# Designing a nanobody against a molybdopterin synthase sulfur carrier

The target, a bacterial molybdopterin synthase sulfur carrier subunit: MKIKLRFFGQLRDLTKRDEIELEVQNKTTVGDLIWLVGERFPQLREHLKVVSFAVDNEYATKDSELKDGNEVGLLPPISGGSHG

The starting nanobody: QVQLVESGGGVVQTGDSLMLSCTVSGHISGLSIMGWFRQTPRKQREFVAAISIRNGVTIYGNSVKGRFTVSRDNAKNMVYLRMNSLKPEDTAVYFCAVYVDVSPDPFSFGYEEYWGQGTQVTVSS

Predicted structure:
């Protein structure tokens, strides 16, 4: 199945991309996807330890199963609640 | 503390099969993915295969797809790599690695990775 992965904040700068498309097996979870991203983009590995994830614009747990065509956003943390 | 014990390496001939095993011991709450990597002379470490512990989703490197199979035994915290149709190019030190999610928050993710010492596989022509 195909997943669209979107990079936000400094993840966009580190990857030089807004988004990529990945092909994964059925039953792949958000957690599996994050591991795969760390293998594809080693420069992200430390950042991936603290990102949040959204599936089709709703926050998801790491155990959430993905469906074909899902859009997964990787959202770095916002410091102090006053981040601009 | 997490410990990995690899076994099954050895010297075989072209066309043979071999099965590697990796046992993970210690307190491994959050064990998520187990995988195999290999180091050949003159090359950087290469991804071979991985399996998700929860759902059994597998991922293979292009050079081994169709010849190697990764599998798991969750009850024993073991992962296996069955290598068929071995070639001299498969000669390498094979490493087991595990990835543990240490974040208690279901909405965030933090991996710690642990590596075995490696086992030599040598394929004679």
């Amino acid at each position: 199945m195909k997943i669209k992965l979107r990079f936000f904040g400094q993840l966009r700068d580190l990857t030089k991309r807004d988004e990529i498309e990945l092909e994964v097996q059925n039953k792949t979870t958000v957690g599996d996807l994050i591991w795969l991203v760390g293998e594809r983009f080693p420069q992200l590995r430390e950042h991936l330890k603290v990102v949040s994830f959204a599936v089709d614009n709703e926050y998801a747990t790491k155990d959430s199963e993905l469906k074909d065509g899902n859009e997964v956003g990787l959202l770095p943390p916002i410091s102090g609640g006053s981040h601009g | 503390q997490v410990q990995l014990v690899e076994s099954g390496g050895g010297v075989v001939q072209t066309g043979d099969s071999l099965m590697l095993s990796c046992t993970v011991s210690g307190h491994i709450s959050g064990l998520s993915i187990m995988g195999w990597f290999r180091q050949t002379p003159r090359k950087q470490r290469e991804f071979v295969a991985a399996i998700s512990i929860r759902n059994g989703v597998t991922i293979y490197g292009n050079s081994v797809k169709g010849r190697f199979t990764v599998s798991r035994d969750n009850a024993k915290n073991m992962v296996y790599l069955r290598m068929n149709s071995l070639k001299p190019e498969d000669t390498a030190v094979y490493f087991c690695a595990v990835y543990v999610d240490v974040s208690p928050d279901p909405f965030s993710f933090g991996y710690e990775e642990y590596w075995g010492q490696g086992t030599q596989v040598t394929v004679s022509s």

The site centers on a target helix bearing Asp32, Ile34 and Trp35, flanked by the loops Gln25 to Thr29 and Ala60 to Asp63 and by the stretch from Leu48 to Phe53. The binder's CDR2 meets the first loop and its CDR3 the second, while CDR and framework residues surround target Trp35. Numbering runs sequentially along each chain and follows no antibody scheme.

All structures and binding effects here are computed predictions, not laboratory measurements.

## Trial 1

What happens when V57D+T58H puts an acid and an imidazole ring into CDR2?

Result: The variant scores below the starting design, which remains the current lead. Binder Val57 ordinarily rests against target Gln25 and Lys27, and binder Thr58 hydrogen bonds to that same glutamine. The variant cannot be placed reliably, so its contacts are unknown, and either mutation could be responsible.

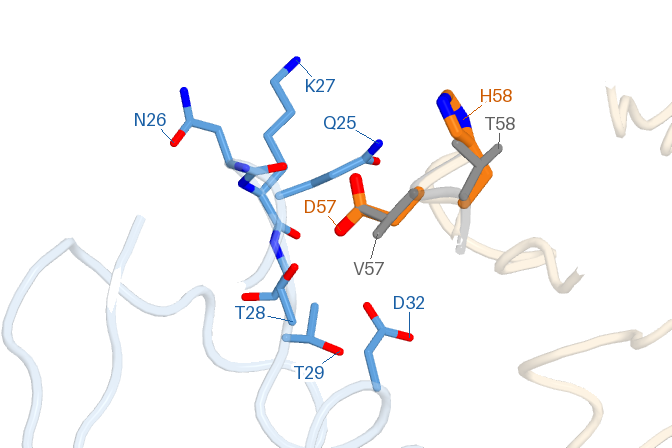
V57D+T58H is overlaid on the earlier pose near target Gln25 and Lys27, with old side chains gray, new ones orange and target residues blue. Only one of the repeated predictions is pictured each time, with dashes for its possible hydrogen bonds; the text goes by what most predictions agree on, which may be fewer bonds.

## Trial 2

How does Y111L, replacing a CDR3 aromatic ring with a branched chain, fare?

Result: It scores about level with the current lead and is not kept. Binder Tyr111 hydrogen bonds to the backbone of target Gly31, whereas leucine only grazes target Trp35 and Lys49. New contacts elsewhere may compensate: binder Ile33 meets target Asp32, and binder Tyr99 hydrogen bonds to target Arg45.

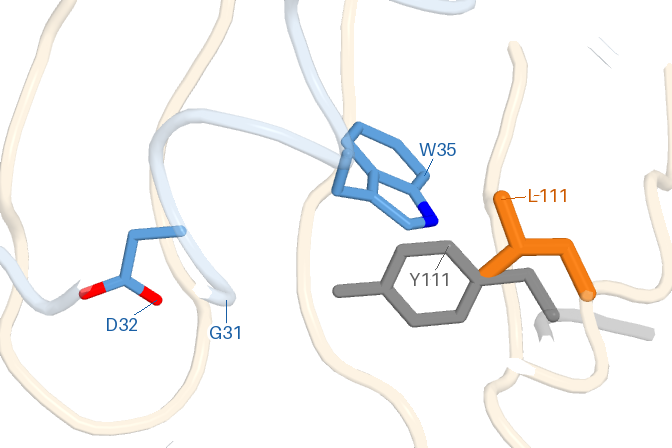
Y111L is shown beside target Gly31, Asp32 and Trp35.

## Trial 3

What follows when P106Y exchanges a rigid CDR3 proline for tyrosine?

Result: Predicted stability is essentially unchanged, and proline stays. The tyrosine still lies against target Thr61 and reaches Asp63, but a hydrogen bond between this position's backbone and that of target Lys62 disappears. Binder Phe107 also loses target Ala60, so gains and losses plausibly cancel.

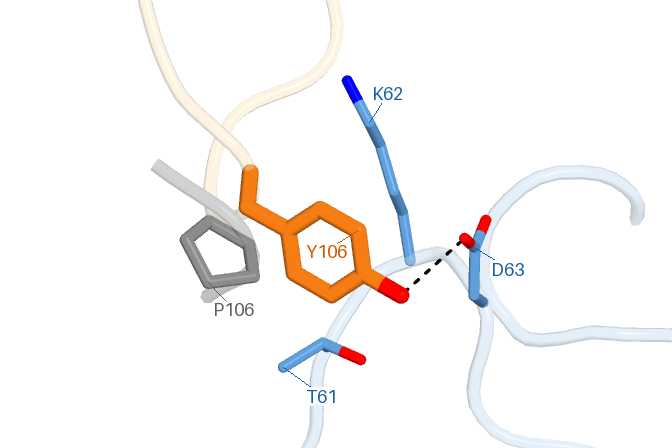
P106Y appears with target Thr61, Lys62 and Asp63.

## Trial 4

What does adding a negative charge to CDR3 with G110D do?

Result: The mutation is predicted to stabilize the complex and joins the current lead. Binder Gly110 hardly reaches target Lys49, while aspartate settles against it and forms a salt bridge. Pairing opposite charges where there was no side chain likely explains the gain.

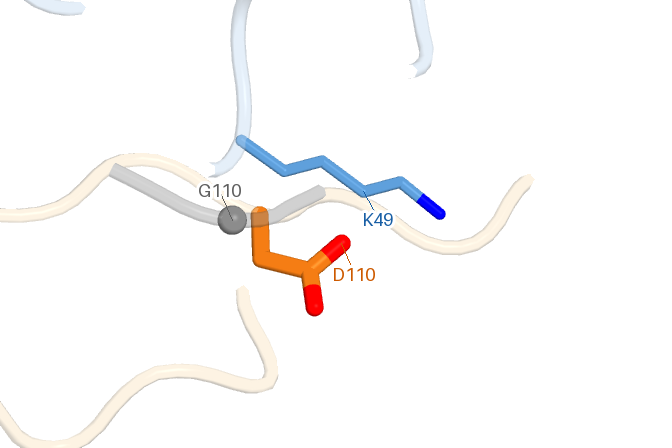
G110D is shown next to target Lys49.

## Trial 5

Suppose S103Y+F109I adds one ring to CDR3 and removes another: what then?

Result: The pair scores above the current lead, and both mutations carry forward. Binder Tyr103 keeps serine's backbone hydrogen bond to target Lys62. Binder Ile109, like phenylalanine, nestles against target Ile34 and Phe53, but trades target Gly31 for Lys62. Isoleucine may suit this hydrophobic patch, although neither mutation can be credited alone.

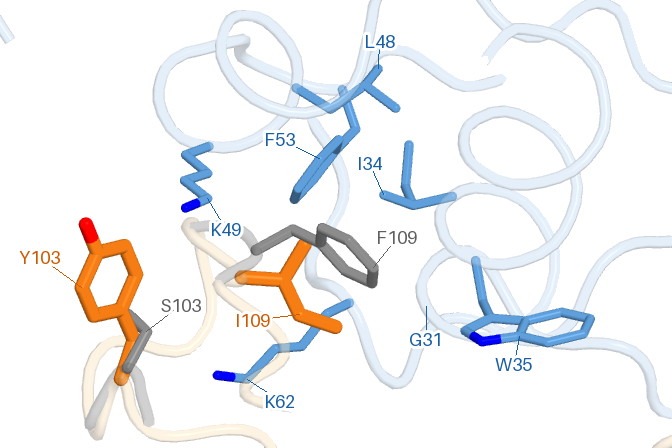
S103Y+F109I is drawn with target Gly31, Ile34, Phe53 and Lys62.

## Trial 6

How does the complex respond when D101H+D105Q replaces two CDR3 acids?

Result: The pair is predicted to destabilize it severely and is dropped. In the current lead, binder Asp101 forms a salt bridge with target Lys62, and binder Asp105 bonds to that lysine through its backbone. No dependable pose emerges for the variant. Lost negative charge around the lysine is a reasonable suspect, though the two effects cannot be separated.

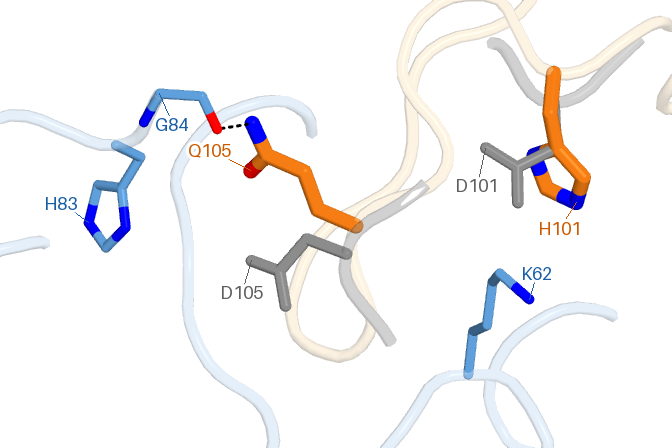
D101H+D105Q is shown with target Lys62, His83 and Gly84.

## Trial 7

What comes of Y99Q, which puts a flexible amide in place of a CDR3 ring?

Result: It scores far below the current lead, so tyrosine stays. Binder Tyr99 lies against target Trp35, and with glutamine the binding arrangement becomes uncertain. This single mutation suggests that the tryptophan needs a broad packing partner here, which a small polar amide cannot supply.

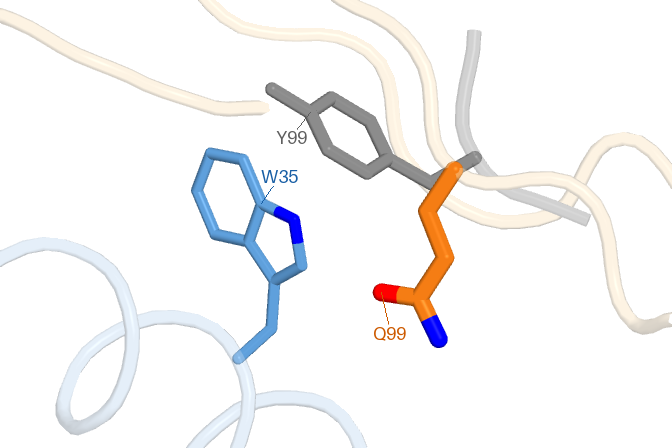
Y99Q appears beside target Trp35.

## Trial 8

Where does N55L+D105E land, with a hydrophobic residue in CDR2 and a longer acid in CDR3?

Result: Strong destabilization of the complex is predicted, and neither mutation is kept. Binder Asn55 hydrogen bonds to target Asp32 and the target Lys27 backbone, which leucine's side chain cannot do. Glutamate preserves the charge of binder Asp105 but might disturb its backbone bond to target Lys62. Without a trustworthy pose, both explanations remain open.

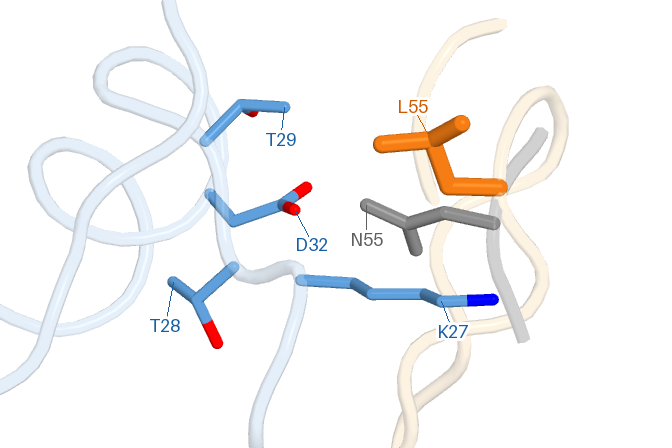
N55L is drawn near target Lys27, Thr28, Thr29 and Asp32.

## Trial 9

What about a smaller, more polar ring in CDR3, through Y111H?

Result: The variant scores far below the current lead and is discarded. Binder Tyr111 now touches target Trp35 as well as bonding to the Gly31 backbone. Histidine holds no lasting target contact, and binder Phe107 loses target Ala60. Since leucine is tolerated in trial 2, hydrophobic bulk may matter more than the hydrogen bond, though that trial uses an earlier design.

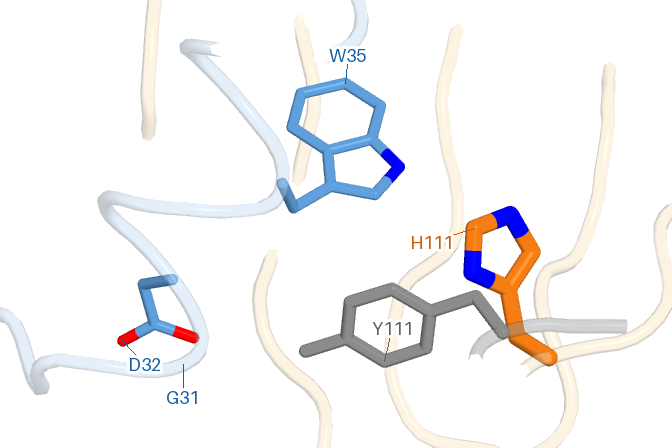
Y111H is shown with target Gly31, Asp32 and Trp35.

## Trial 10

How do a new CDR2 amide and a new CDR3 acid, V57Q+Y103E, perform together?

Result: They score much like the current lead, which is retained. Binder Val57 touches target Lys27 and Thr28; glutamine touches target Gln25 and Thr28 and hydrogen bonds to the latter. Binder Glu103 keeps the backbone bond to target Lys62. Other gains, including a salt bridge from binder Glu113 to target Arg45, may be offset as binder Asn55 and Thr58 lose side-chain bonds to target Asp32 and Gln25, respectively.

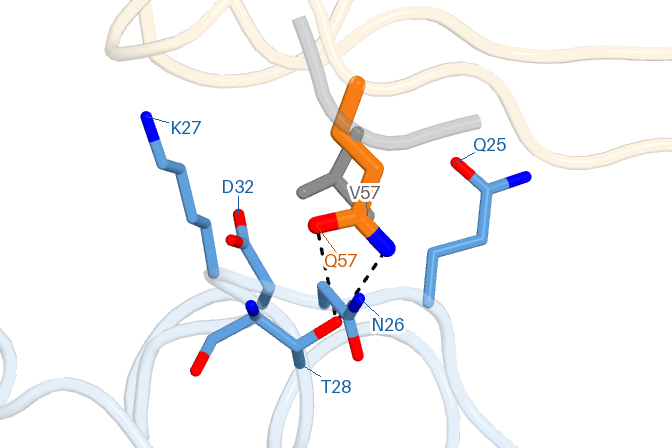
V57Q appears with target Gln25, Lys27 and Thr28.

## Trial 11

What is the effect of S108F, which swaps a small CDR3 residue for a bulky one?

Result: The predicted effect is roughly neutral, and serine remains. Binder Phe108 preserves the backbone hydrogen bond to target Lys62 and adds packing against target Val50, Val51 and Ser52. The contacts do not explain why this brings no benefit.

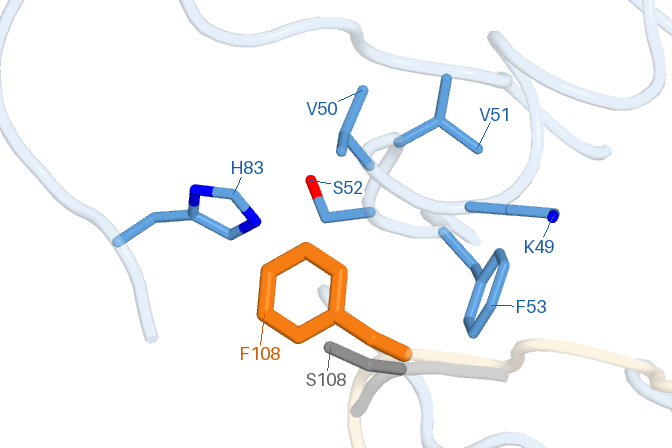
S108F is drawn beside target Val50, Val51 and Ser52.

## Trial 12

What if T58Q+Y99G lengthens a CDR2 side chain and removes one in CDR3?

Result: The pair is predicted to destabilize the complex greatly and is set aside. Its docking is unresolved, leaving the fate of binder position 58's bonds to target Gln25 unknown. Glycine cannot replace the packing of binder Tyr99 against target Trp35, which fits trial 7, but T58Q may also contribute.

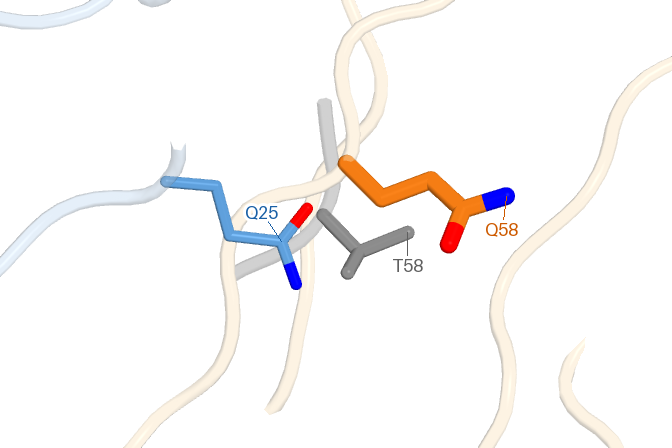
T58Q is shown next to target Gln25.

## Trial 13

How does T58N, a short amide in CDR2, do by itself?

Result: It scores on a par with the current lead and is not adopted. Binder Asn58 keeps the backbone bond to target Gln25 but loses threonine's side-chain bond. Binder Asn55 gains packing with target Lys27 while losing its bond to Asp32, and binder Ile59 leaves target Leu36. These lost contacts appear dispensable here.

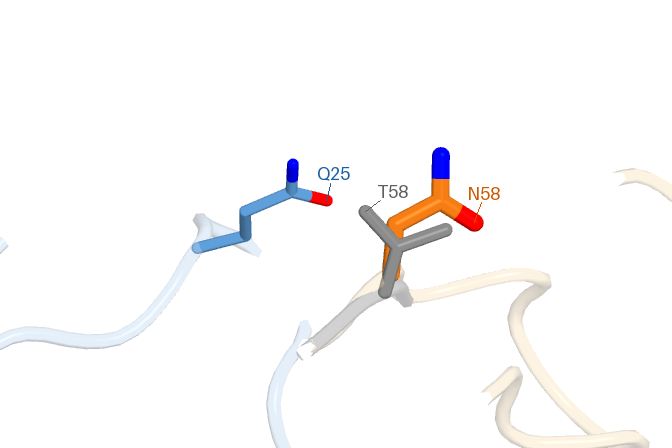
T58N appears beside target Gln25.

## Trial 14

What changes when R54K trades one positive CDR2 side chain for another?

Result: Predicted stability hardly moves, and arginine stays. Both residues form a salt bridge with target Asp63, suggesting that either positive group will serve. Binder Ile109 loses contact with target Phe53 at no evident cost.

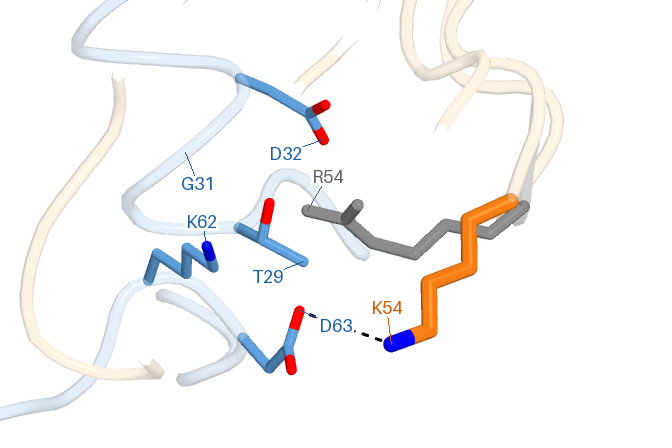
R54K is drawn with target Thr29, Asp32 and Asp63.

## Trial 15

How does L31F+Y103E fare, pairing a CDR1 ring with a CDR3 acid?

Result: It scores above the current lead and replaces it. Binder Leu31 has no persistent target contact, and phenylalanine only brushes target Thr29 and Gly31. Binder Glu103 retains the backbone bond to target Lys62, whose charge it may complement. The contacts explain little, and because Y103E also appears in the neutral pair of trial 10, neither mutation earns sole credit.

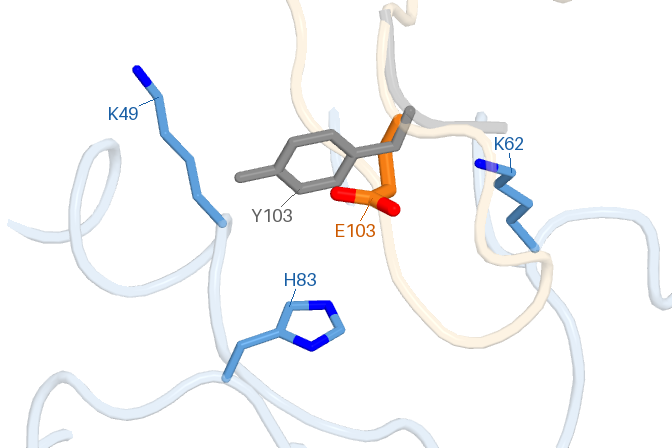
Y103E is shown with target Lys49, Lys62 and His83.

## Trial 16

What happens when V57E+D101Q adds an acid to CDR2 and removes one from CDR3?

Result: The variant scores far below the current lead and is rejected. Binder Val57 ordinarily touches target Lys27, and binder Asp101 pairs with target Lys62, but the variant has no credible placement. Loss of that salt bridge would fit trial 6, while a poorly tolerated acid at binder position 57 would fit trial 1.

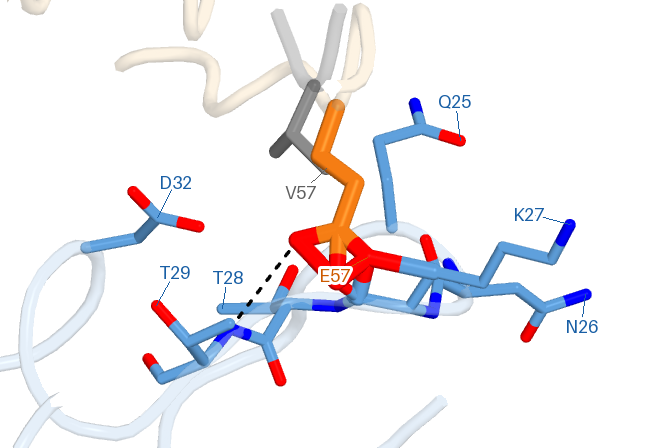
V57E appears near target Gln25, Lys27 and Asp32.

## The final design and what the target favors

The best design comes from trial 15, carries L31F+S103E+F109I+G110D and scores far above the start, with a confidently predicted interface.

Its sequence: QVQLVESGGGVVQTGDSLMLSCTVSGHISGFSIMGWFRQTPRKQREFVAAISIRNGVTIYGNSVKGRFTVSRDNAKNMVYLRMNSLKPEDTAVYFCAVYVDVEPDPFSIDYEEYWGQGTQVTVSS

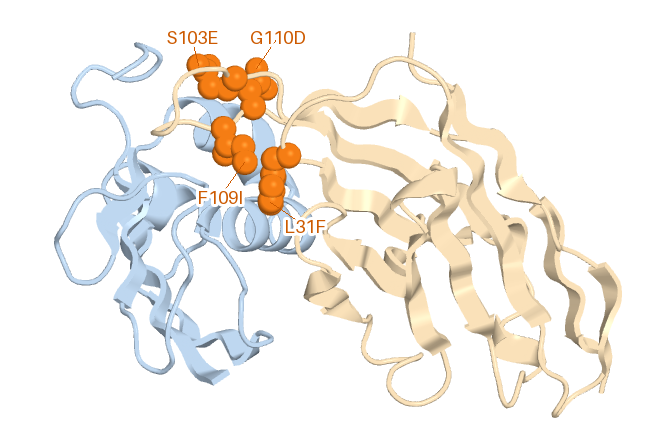
The whole final complex shows the target in pale blue and the binder in pale orange, with side chains that differ from the start as orange spheres.

The predictions favor a hydrophobic enclosure for target Trp35, built from binder Ile33, Phe47, Ala50, Ile59, Tyr99 and Tyr111. They support tyrosine at binder position 99 and hydrophobic bulk at 111. Nearby, isoleucine or phenylalanine at binder position 109 covers target Ile34 and Phe53.

Around this core, they favor complementary charges: binder Asp101 for target Lys62, binder Asp110 for target Lys49, and arginine or lysine at binder position 54 for target Asp63. The binder's backbone at 103, 105, 106 and 108 also holds target Lys62, with some side-chain freedom at 103, 106 and 108. In CDR2, the favored design keeps hydrogen bonding from Asn55 and from the backbone of position 58.

The clearest mutations to avoid are Y99Q and Y111H, each predicted to be very costly alone. Replacing binder Asp101, Asp105 or Asn55, or placing an acid at binder position 57, also looks unfavorable, though that evidence comes only from paired mutations.